# Substitutions in a minibinder against a CapF C-terminal domain-containing protein

A phenylalanine stood out on one of the target's strands, an aromatic ring amid glutamates, an arginine and a lysine. The target was a Chitinophagaceae protein containing the C-terminal domain of the capsular polysaccharide assembling protein CapF, and the binder was an 80-residue minibinder.

Target sequence: MSHQITDKCPIEVSPLSLINQDERGSTFRIENDRTGGYILAYRKAGSSSGRHYHTGRSKNKDPEILYLLSGEAFIRWRQLDEKDVKEIKVTSPSKVTIPVNIWHELVPISDCSFWEMNSLEDVQRDSVRVEYGE

Starting binder: SAEENRRAYIELNAIIRRSEEAGRLSPRLRSIIRFYRQEVEDAASQADAERVAAKYFPAITRIVALVRAGRDGEDSDDLV

In silico complex, binder last:
């Protein structure tokens, strides 16, 4: 049996669990044990967010947890030692978990909103920007 | 209408194709276009293809706006 190095995506995308749906709409479960401040973001279709990775200097970036609340997007990602960028699609509502040392970029297909389970300070302290071609 | 949407997409695609041939599109914009084209090609019916077109319309419209402004190669809209 060969054991090959797999290109399996390290980013986990988990649809939120539906609690209830009726004529008023739907309710989904979010269970989060992180404390402190969060970031609520709105992003236009076709925009770019990220183009960076996190090292775990901030605990709330190991891993990064992001809830895509509305819209649809894809995440471009790669291992730091690889040049090829891969993509995964994300629909809302979903929990997205991004490990440390994974380069990533969020690209909305439609207007999106999301919560990051970290503060702005976490982003400022623990982001290594890597622009295209670097 | 469906016909009006189809015409709009033909025009939008022509604008995008010129930018692609010139090599100006940034990687994320090329990815959006590739996903859009792949999903349209994979659509099982005309209704599914129209749903895909509607899904991507906001992103395609943004790409065209960037191309018309000469900014389709820029990466400047993100700090988070």
């Amino acid at each position: 049996m060969s054991h090959q190095i797999t290109d399996k995506c390290p980013i986990e995308v988990s649809p939120l669990s539906l609690i209830n749906q009726d004529e008023r709409g739907s309710t989904f479960r979010i269970e989060n044990d992180r404390t402190g401040g969060y970031i609520l973001a709105y992003r236009k279709a076709g925009s770019s967010s990220g183009r960076h990775y996190h090292t775990g200097r901030s605990k709330n970036k190991d891993p990064e947890i992001l809830y895509l609340l509305s819209g649809e997007a894809f995440i471009r990602w790669r291992q730091l030692d690889e040049k090829d960028v891969k993509e995964i699609k994300v629909t809302s509502p979903s929990k997205v978990t991004i490990p440390v040392n994974i380069w990533h970029e969020l690209v909305p297909i439609s207007d999106c909103s999301f919560w990051e389970m970290n503060s702005l300070e976490d982003v400022q302290r623990d982001s290594v920007r890597v622009e295209y071609g670097e | 209408s469906a016909e009006e949407n189809r015409r709009a997409y033909i025009e939008l695609n022509a604008i995008i194709r010129r930018s692609e041939e010139a090599g100006r599109l940034s990687p994320r914009l090329r990815s959006i276009i590739r996903f859009y084209r792949q999903e349209v090609e994979d659509a099982a019916s005309q209704a599914d293809a129209e749903r895909v077109a509607a899904k991507y319309f906001p992103a395609i419209t943004r790409i065209v706006a960037l191309v018309r402004a000469g900014r389709d190669g820029e990466d400047s809209d993100d700090l988070v």

All structures and binding outcomes here were computational predictions, and none was measured.

The binder initially met the target with helix 2, helix 3 and an acidic C-terminal tail. Each mutant was made from, and compared with, the best design so far, called the template. Substitutions always refer to the binder.

## 1. p.Ser31Arg and p.Asp75Glu

This pair underperformed the template badly in silico. Ser31, in helix 2, had touched target Phe74 and hydrogen-bonded to target Arg76 and Glu87, while Asp75 in the tail lay against target Tyr132. The mutant had no reliable binding pose. Arginine may have been too bulky at 31, but neither change was tested alone.

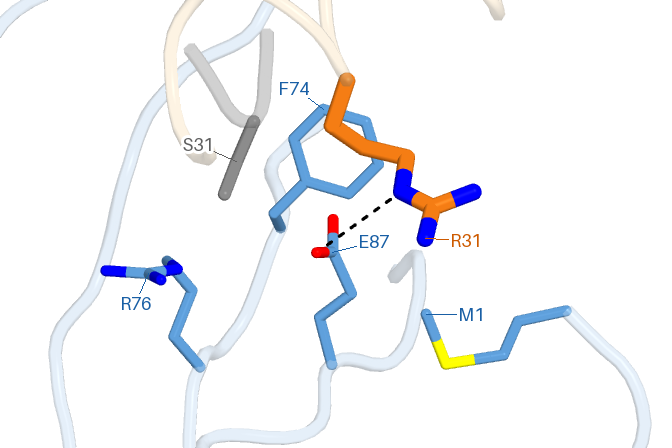
Position 31 is shown for p.Ser31Arg with target Phe74, Arg76 and Glu87, with the old side chain gray, the new one orange and target residues blue. Only one of the repeated predictions is pictured each time, with dashes for its possible hydrogen bonds; the text follows the consensus of the predictions, so the two can differ.

## 2. p.Ser31Asn and p.Phe35Leu

Together these underperformed by a wide margin in silico. Phe35, one turn beyond Ser31, had rested on target Phe74, Glu87 and Lys89. No trustworthy complex emerged, so the cost could not be divided between enlarging the serine and removing the ring.

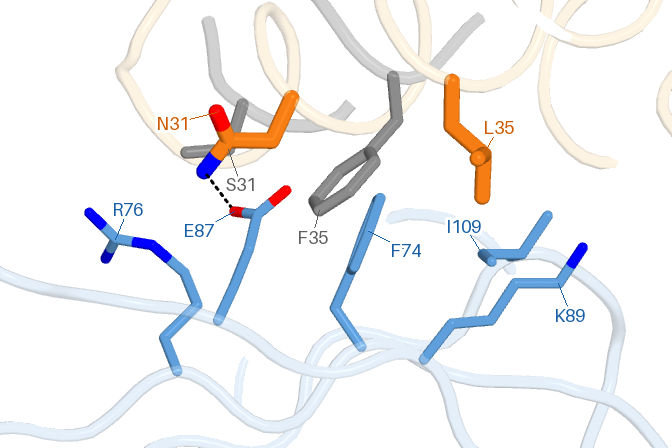
The substitutions p.Ser31Asn and p.Phe35Leu appear with target Phe74, Arg76, Glu87 and Lys89.

## 3. p.Leu29Lys

Lysine here severely underperformed in silico. Leu29 in helix 2 had only grazed target Gly46, and the mutant could not be placed with confidence. That contact hardly explained the loss; perhaps the leucine supported the binder's own fold.

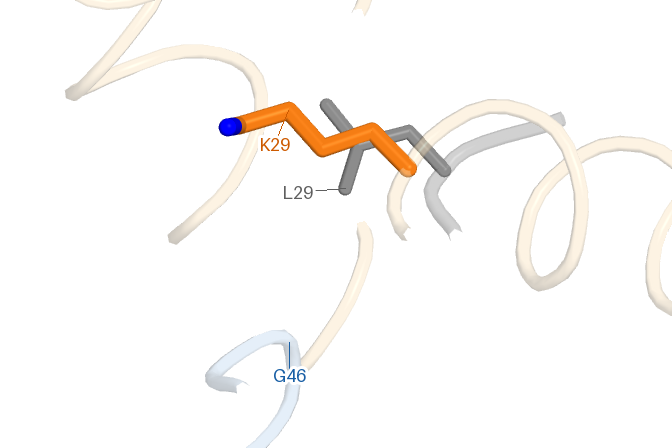
Position 29 is shown for p.Leu29Lys beside target Gly46.

## 4. p.Ala59Arg

The mutant underperformed heavily in silico. Ala59 in helix 3 had sat against target Ile109, and with arginine the pose became uncertain. A long, charged side chain probably fitted poorly where a methyl group had met a hydrophobic surface.

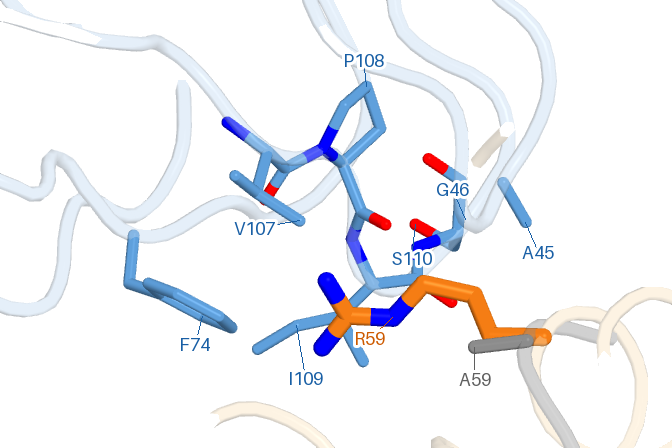
The p.Ala59Arg mutant is overlaid on the earlier pose, near target Ala45, Gly46 and Ile109.

## 5. p.Arg28Phe and p.Ser31Gln

In silico, this combination underperformed the template. Arg28 in helix 2 had hydrogen-bonded to the backbone of target Gly46 and lain along target Ser47, Ser48 and Val107. Phenylalanine could not donate that bond, and glutamine needed more room than serine. Either could have mattered, as no dependable pose was found.

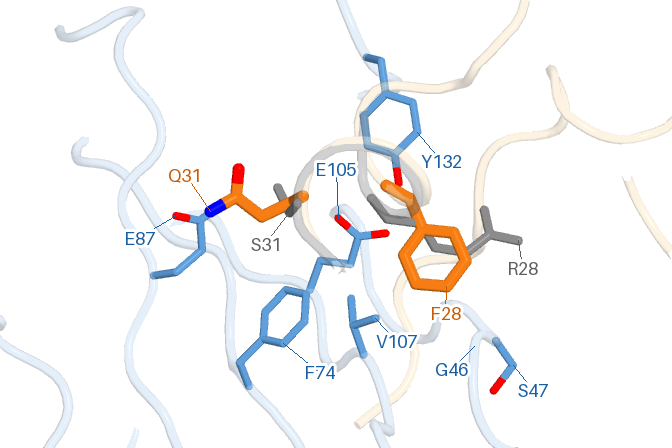
The p.Arg28Phe and p.Ser31Gln mutant is overlaid on the earlier pose, with target Gly46, Phe74, Glu87 and Val107.

## 6. p.Ile32Arg

This substitution underperformed sharply in silico. Ile32 in helix 2 had covered target Phe74 and Val107, and the mutant lacked a convincing pose. Burying a charge against that greasy patch was probably costly.

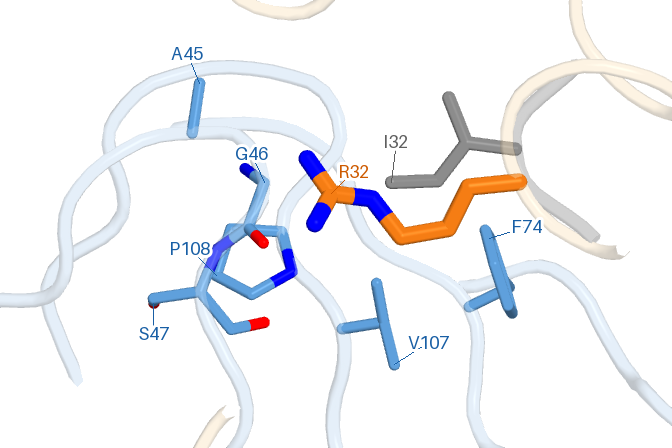
The p.Ile32Arg mutant is superposed on the earlier pose, beside target Phe74 and Val107.

## 7. p.Arg34Leu and p.Arg62Tyr

The double mutant underperformed in silico. Arg34 in helix 2 had formed a salt bridge with target Glu87, and Arg62 in helix 3 had leaned on target Gly46. Leucine could not keep the bridge, but the binding mode was unresolved and the tyrosine may also have contributed.

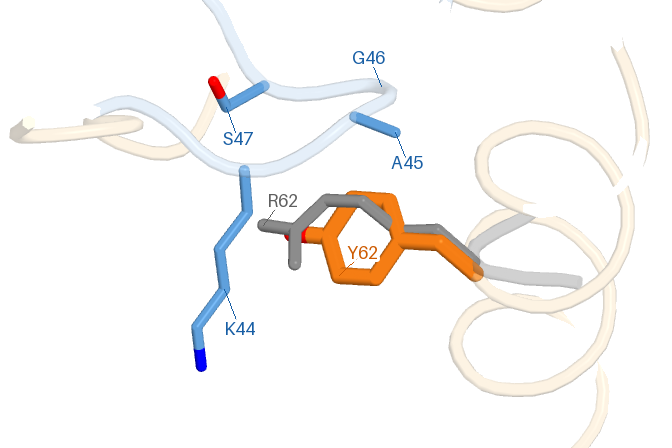
The p.Arg62Tyr substitution is overlaid on the earlier pose, next to target Lys44, Ala45 and Gly46.

## 8. p.Arg62Asn

Asparagine outperformed the template by a wide margin in silico, and this mutant became the new template. Where arginine had simply rested on target Gly46, Asn62 hydrogen-bonded to the backbone of target Ala45. The pose shifted: Ser31 packed against target Arg76 and Glu87, and Ile32 traded target Val107 for Ile109. A shorter polar side chain seemingly let the helices settle more favorably.

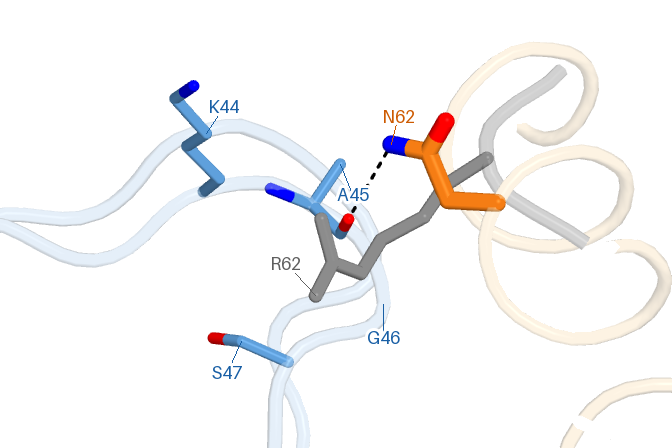
Position 62 is shown for p.Arg62Asn along target Lys44, Ala45, Gly46 and Ser47.

## 9. p.Arg28Gln and p.Asp72Glu

These two underperformed the new template in silico. Gln28 lost arginine's hydrogen bond to target Gly46 and merely brushed its surroundings. In the tail, binder Glu72 lost the backbone hydrogen bond that Asp72 had made to target Arg51. Either loss could have explained the decline.

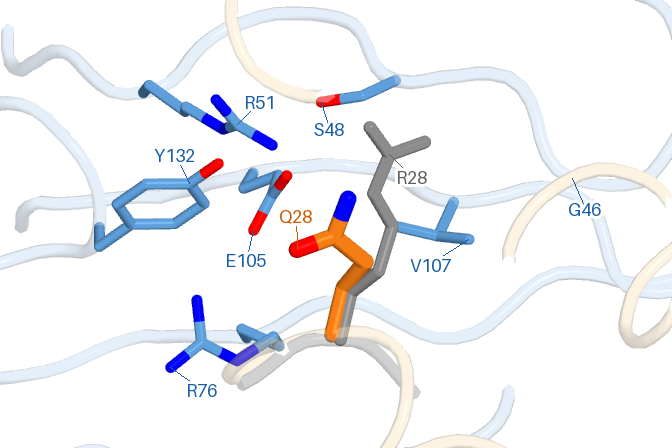
Position 28 is shown for p.Arg28Gln among target Gly46, Arg51, Val107 and Tyr132.

## 10. p.Asn62Asp and p.Leu79Ile

The pair matched the template in silico and was not kept. Asp62 exchanged the bond to target Ala45 for a salt bridge with target Lys44. In the tail, Ile79 retained leucine's contact with target Ile39 and added target Phe114 and Val123, but lost a backbone hydrogen bond to target Gly50. Gains and losses may have cancelled.

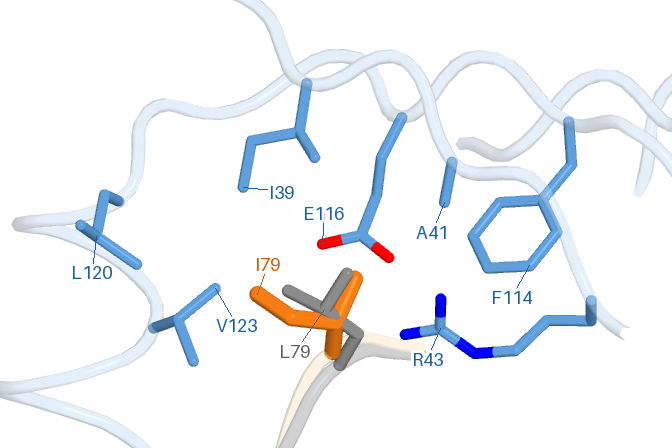
Position 79 is shown for p.Leu79Ile with target Ile39, Phe114 and Val123.

## 11. p.Asp42Glu and p.Leu79Ser

This mutant outperformed the template in silico, so both substitutions were carried forward. Position 42 in helix 2 made no lasting target contact with either side chain. Ser79 gave up leucine's contacts with target Ile39 and Gly50, instead hydrogen-bonding to target Arg43 and touching target Phe114. The tail rearranged, with Asp75 bonding to target Arg129 and Asp77 to target His52, while some earlier salt bridges broke. A small hydroxyl plausibly suited this partly polar spot, although serine was never tested alone.

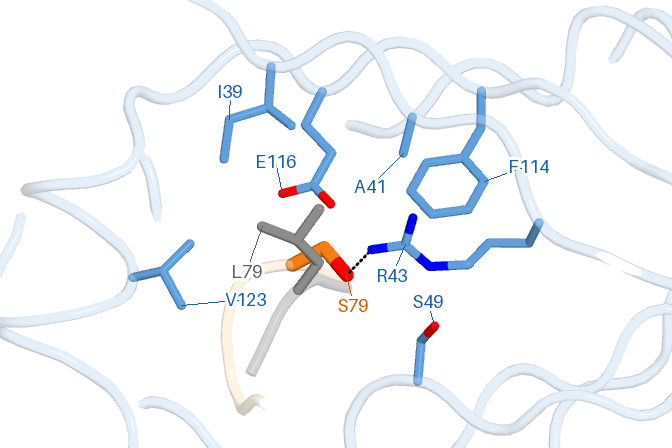
Position 79 is shown for p.Leu79Ser with target Ile39, Arg43 and Phe114.

## 12. p.Phe35Ile and p.Asp77Glu

The result was level with the template in silico, and neither change was retained. Ile35 touched target Phe74, Glu87 and Lys89, just as phenylalanine had. Glu77 preserved the hydrogen bond to target His52 and the salt bridge to target Arg129. An aromatic ring at 35 thus appeared dispensable in this background.

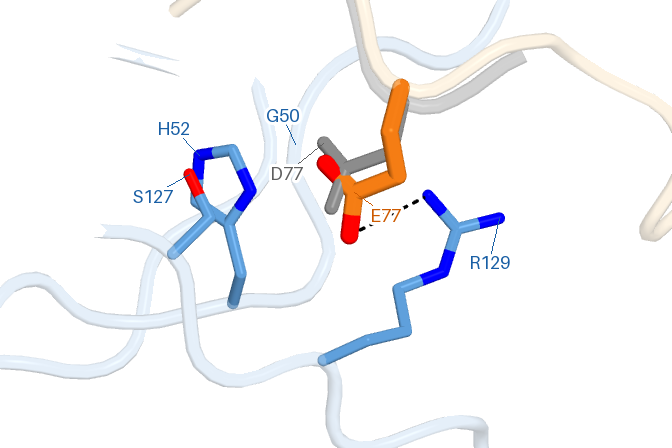
Position 77 is shown for p.Asp77Glu with target His52 and Arg129.

## 13. p.Arg28Leu

Leucine underperformed arginine in silico. Arg28 had hydrogen-bonded to target Gly46 and Tyr132, whereas Leu28 only packed against target Phe74 and Val107. Binder Asp75 also lost its salt bridge to target Arg51. Arginine's reach and hydrogen-bond donors seemed to matter, consistent with the phenylalanine and glutamine mutants.

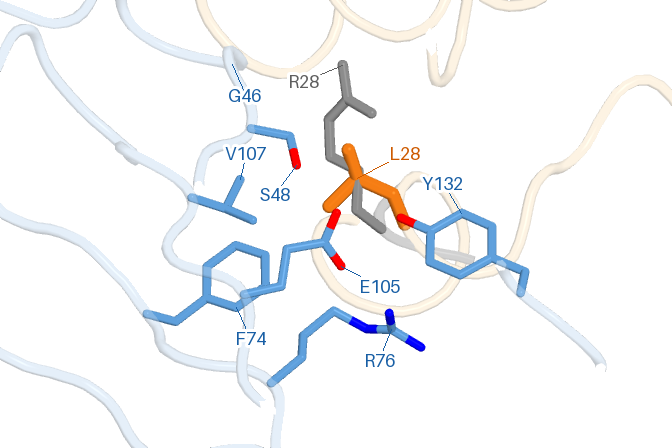
Position 28 is shown for p.Arg28Leu among target Gly46, Phe74, Val107 and Tyr132.

## 14. p.Pro27Met and p.Asp77Thr

In silico, the pair underperformed. Pro27 in helix 2 had rested on target Tyr132, while Met27 contacted target Glu134 instead. Thr77 lost aspartate's bonds to target His52 and Arg129. Since the glutamate mutant had held level, the missing carboxylate was a plausible cause, though not an isolated one.

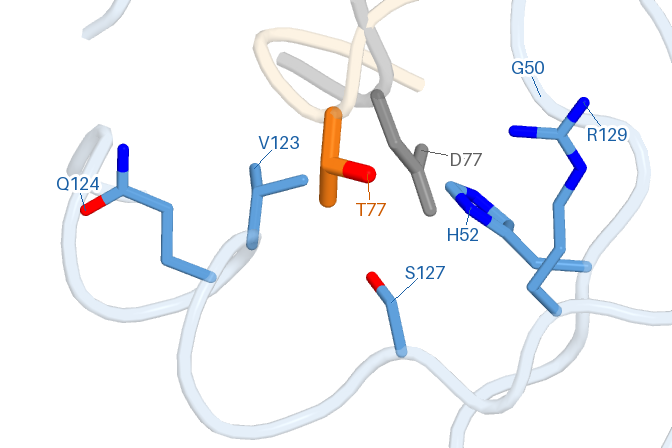
Position 77 is shown for p.Asp77Thr with target His52, Ser127 and Arg129.

## 15. p.Val80His

Histidine at the C terminus underperformed in silico. Val80 had nestled against target Leu106 and Phe114, its backbone hydrogen-bonding to target His52, His54, His104 and Glu116. His80 kept much of this and added bonds to target Lys61 and Glu64, but lost the one to target His104. The contacts did not clearly explain the result; burying a larger polar ring may have been costly.

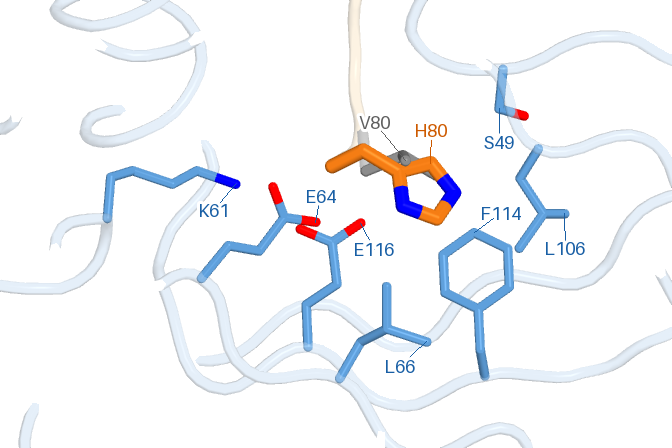
Position 80 is shown for p.Val80His with target Lys61, Glu64, Leu106 and Phe114.

## 16. p.Glu39Ile

This change underperformed drastically in silico. Glu39 in helix 2 had formed a salt bridge with target Lys89, despite lying near target Glu72. Ile39 offered only a contact with target Phe74, which apparently could not replace the charge pair.

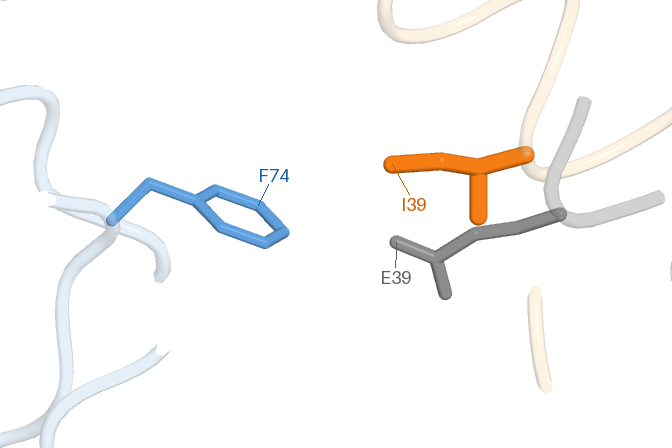
The p.Glu39Ile substitution is shown near target Phe74, with the old binder overlaid on the new pose.

## 17. p.Tyr56Phe and p.Ala59Met

The mutant underperformed by a large margin in silico. In helix 3, Phe56 still touched target Ile109, and Met59 added target Gly46 to alanine's contacts with target Ala45 and Ile109. However, Ser31 and Ile32 both lost contact with target Phe74. Methionine may have wedged the helices away, in keeping with the arginine result at 59, but loss of the tyrosine hydroxyl could not be ruled out.

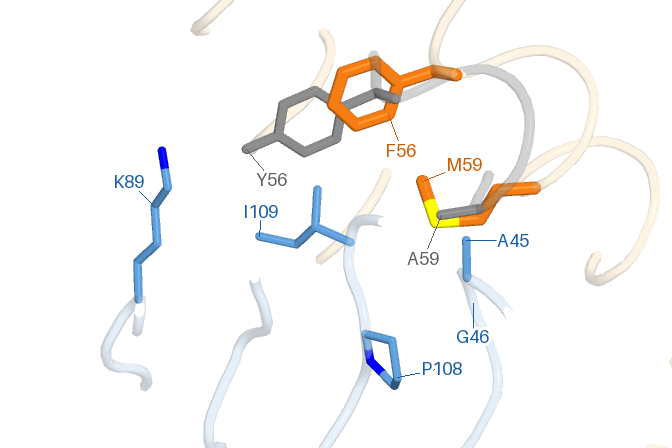
The substitutions p.Tyr56Phe and p.Ala59Met appear with target Ala45, Gly46 and Ile109.

## The final design and what the target wanted

The best design was mutant 11, carrying p.Asp42Glu, p.Arg62Asn and p.Leu79Ser. It far outperformed the starting binder in silico, with a confidently predicted interface.

Final binder: SAEENRRAYIELNAIIRRSEEAGRLSPRLRSIIRFYRQEVEEAASQADAERVAAKYFPAITNIVALVRAGRDGEDSDDSV

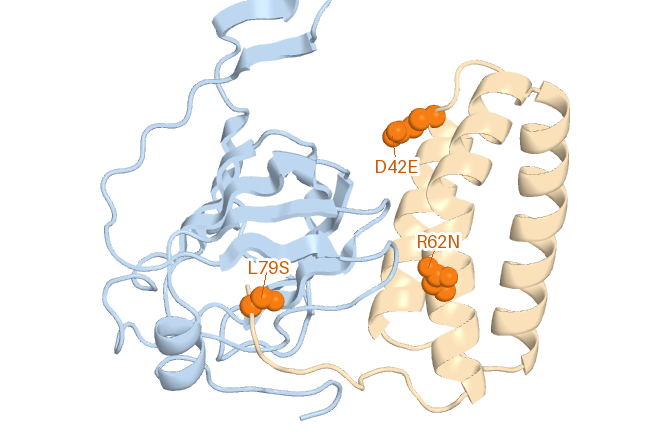
The final complex shows the target in pale blue, the binder in pale orange and the substituted side chains as orange spheres.

In helix 2, the predictions favored hydrophobic side chains at 32 and 35 over target Phe74, with polar partners around them: Arg28 for target Gly46 and Tyr132, and Glu39 for target Lys89. Ser31 and Arg34 engaged target Glu87, although they were only changed in pairs. In helix 3, the models preferred a small residue at 59 against target Ile109 and a short polar one at 62 beside target Ala45.

In the tail, they favored an acid at 77 for target His52 and Arg129, probably serine at 79 for target Arg43, and a compact hydrophobic residue at 80. They argued against positive charge at 29 or 32, bulk at 59 and probably 31, and trading the polar bonds at 28 or 39 for hydrophobic contact.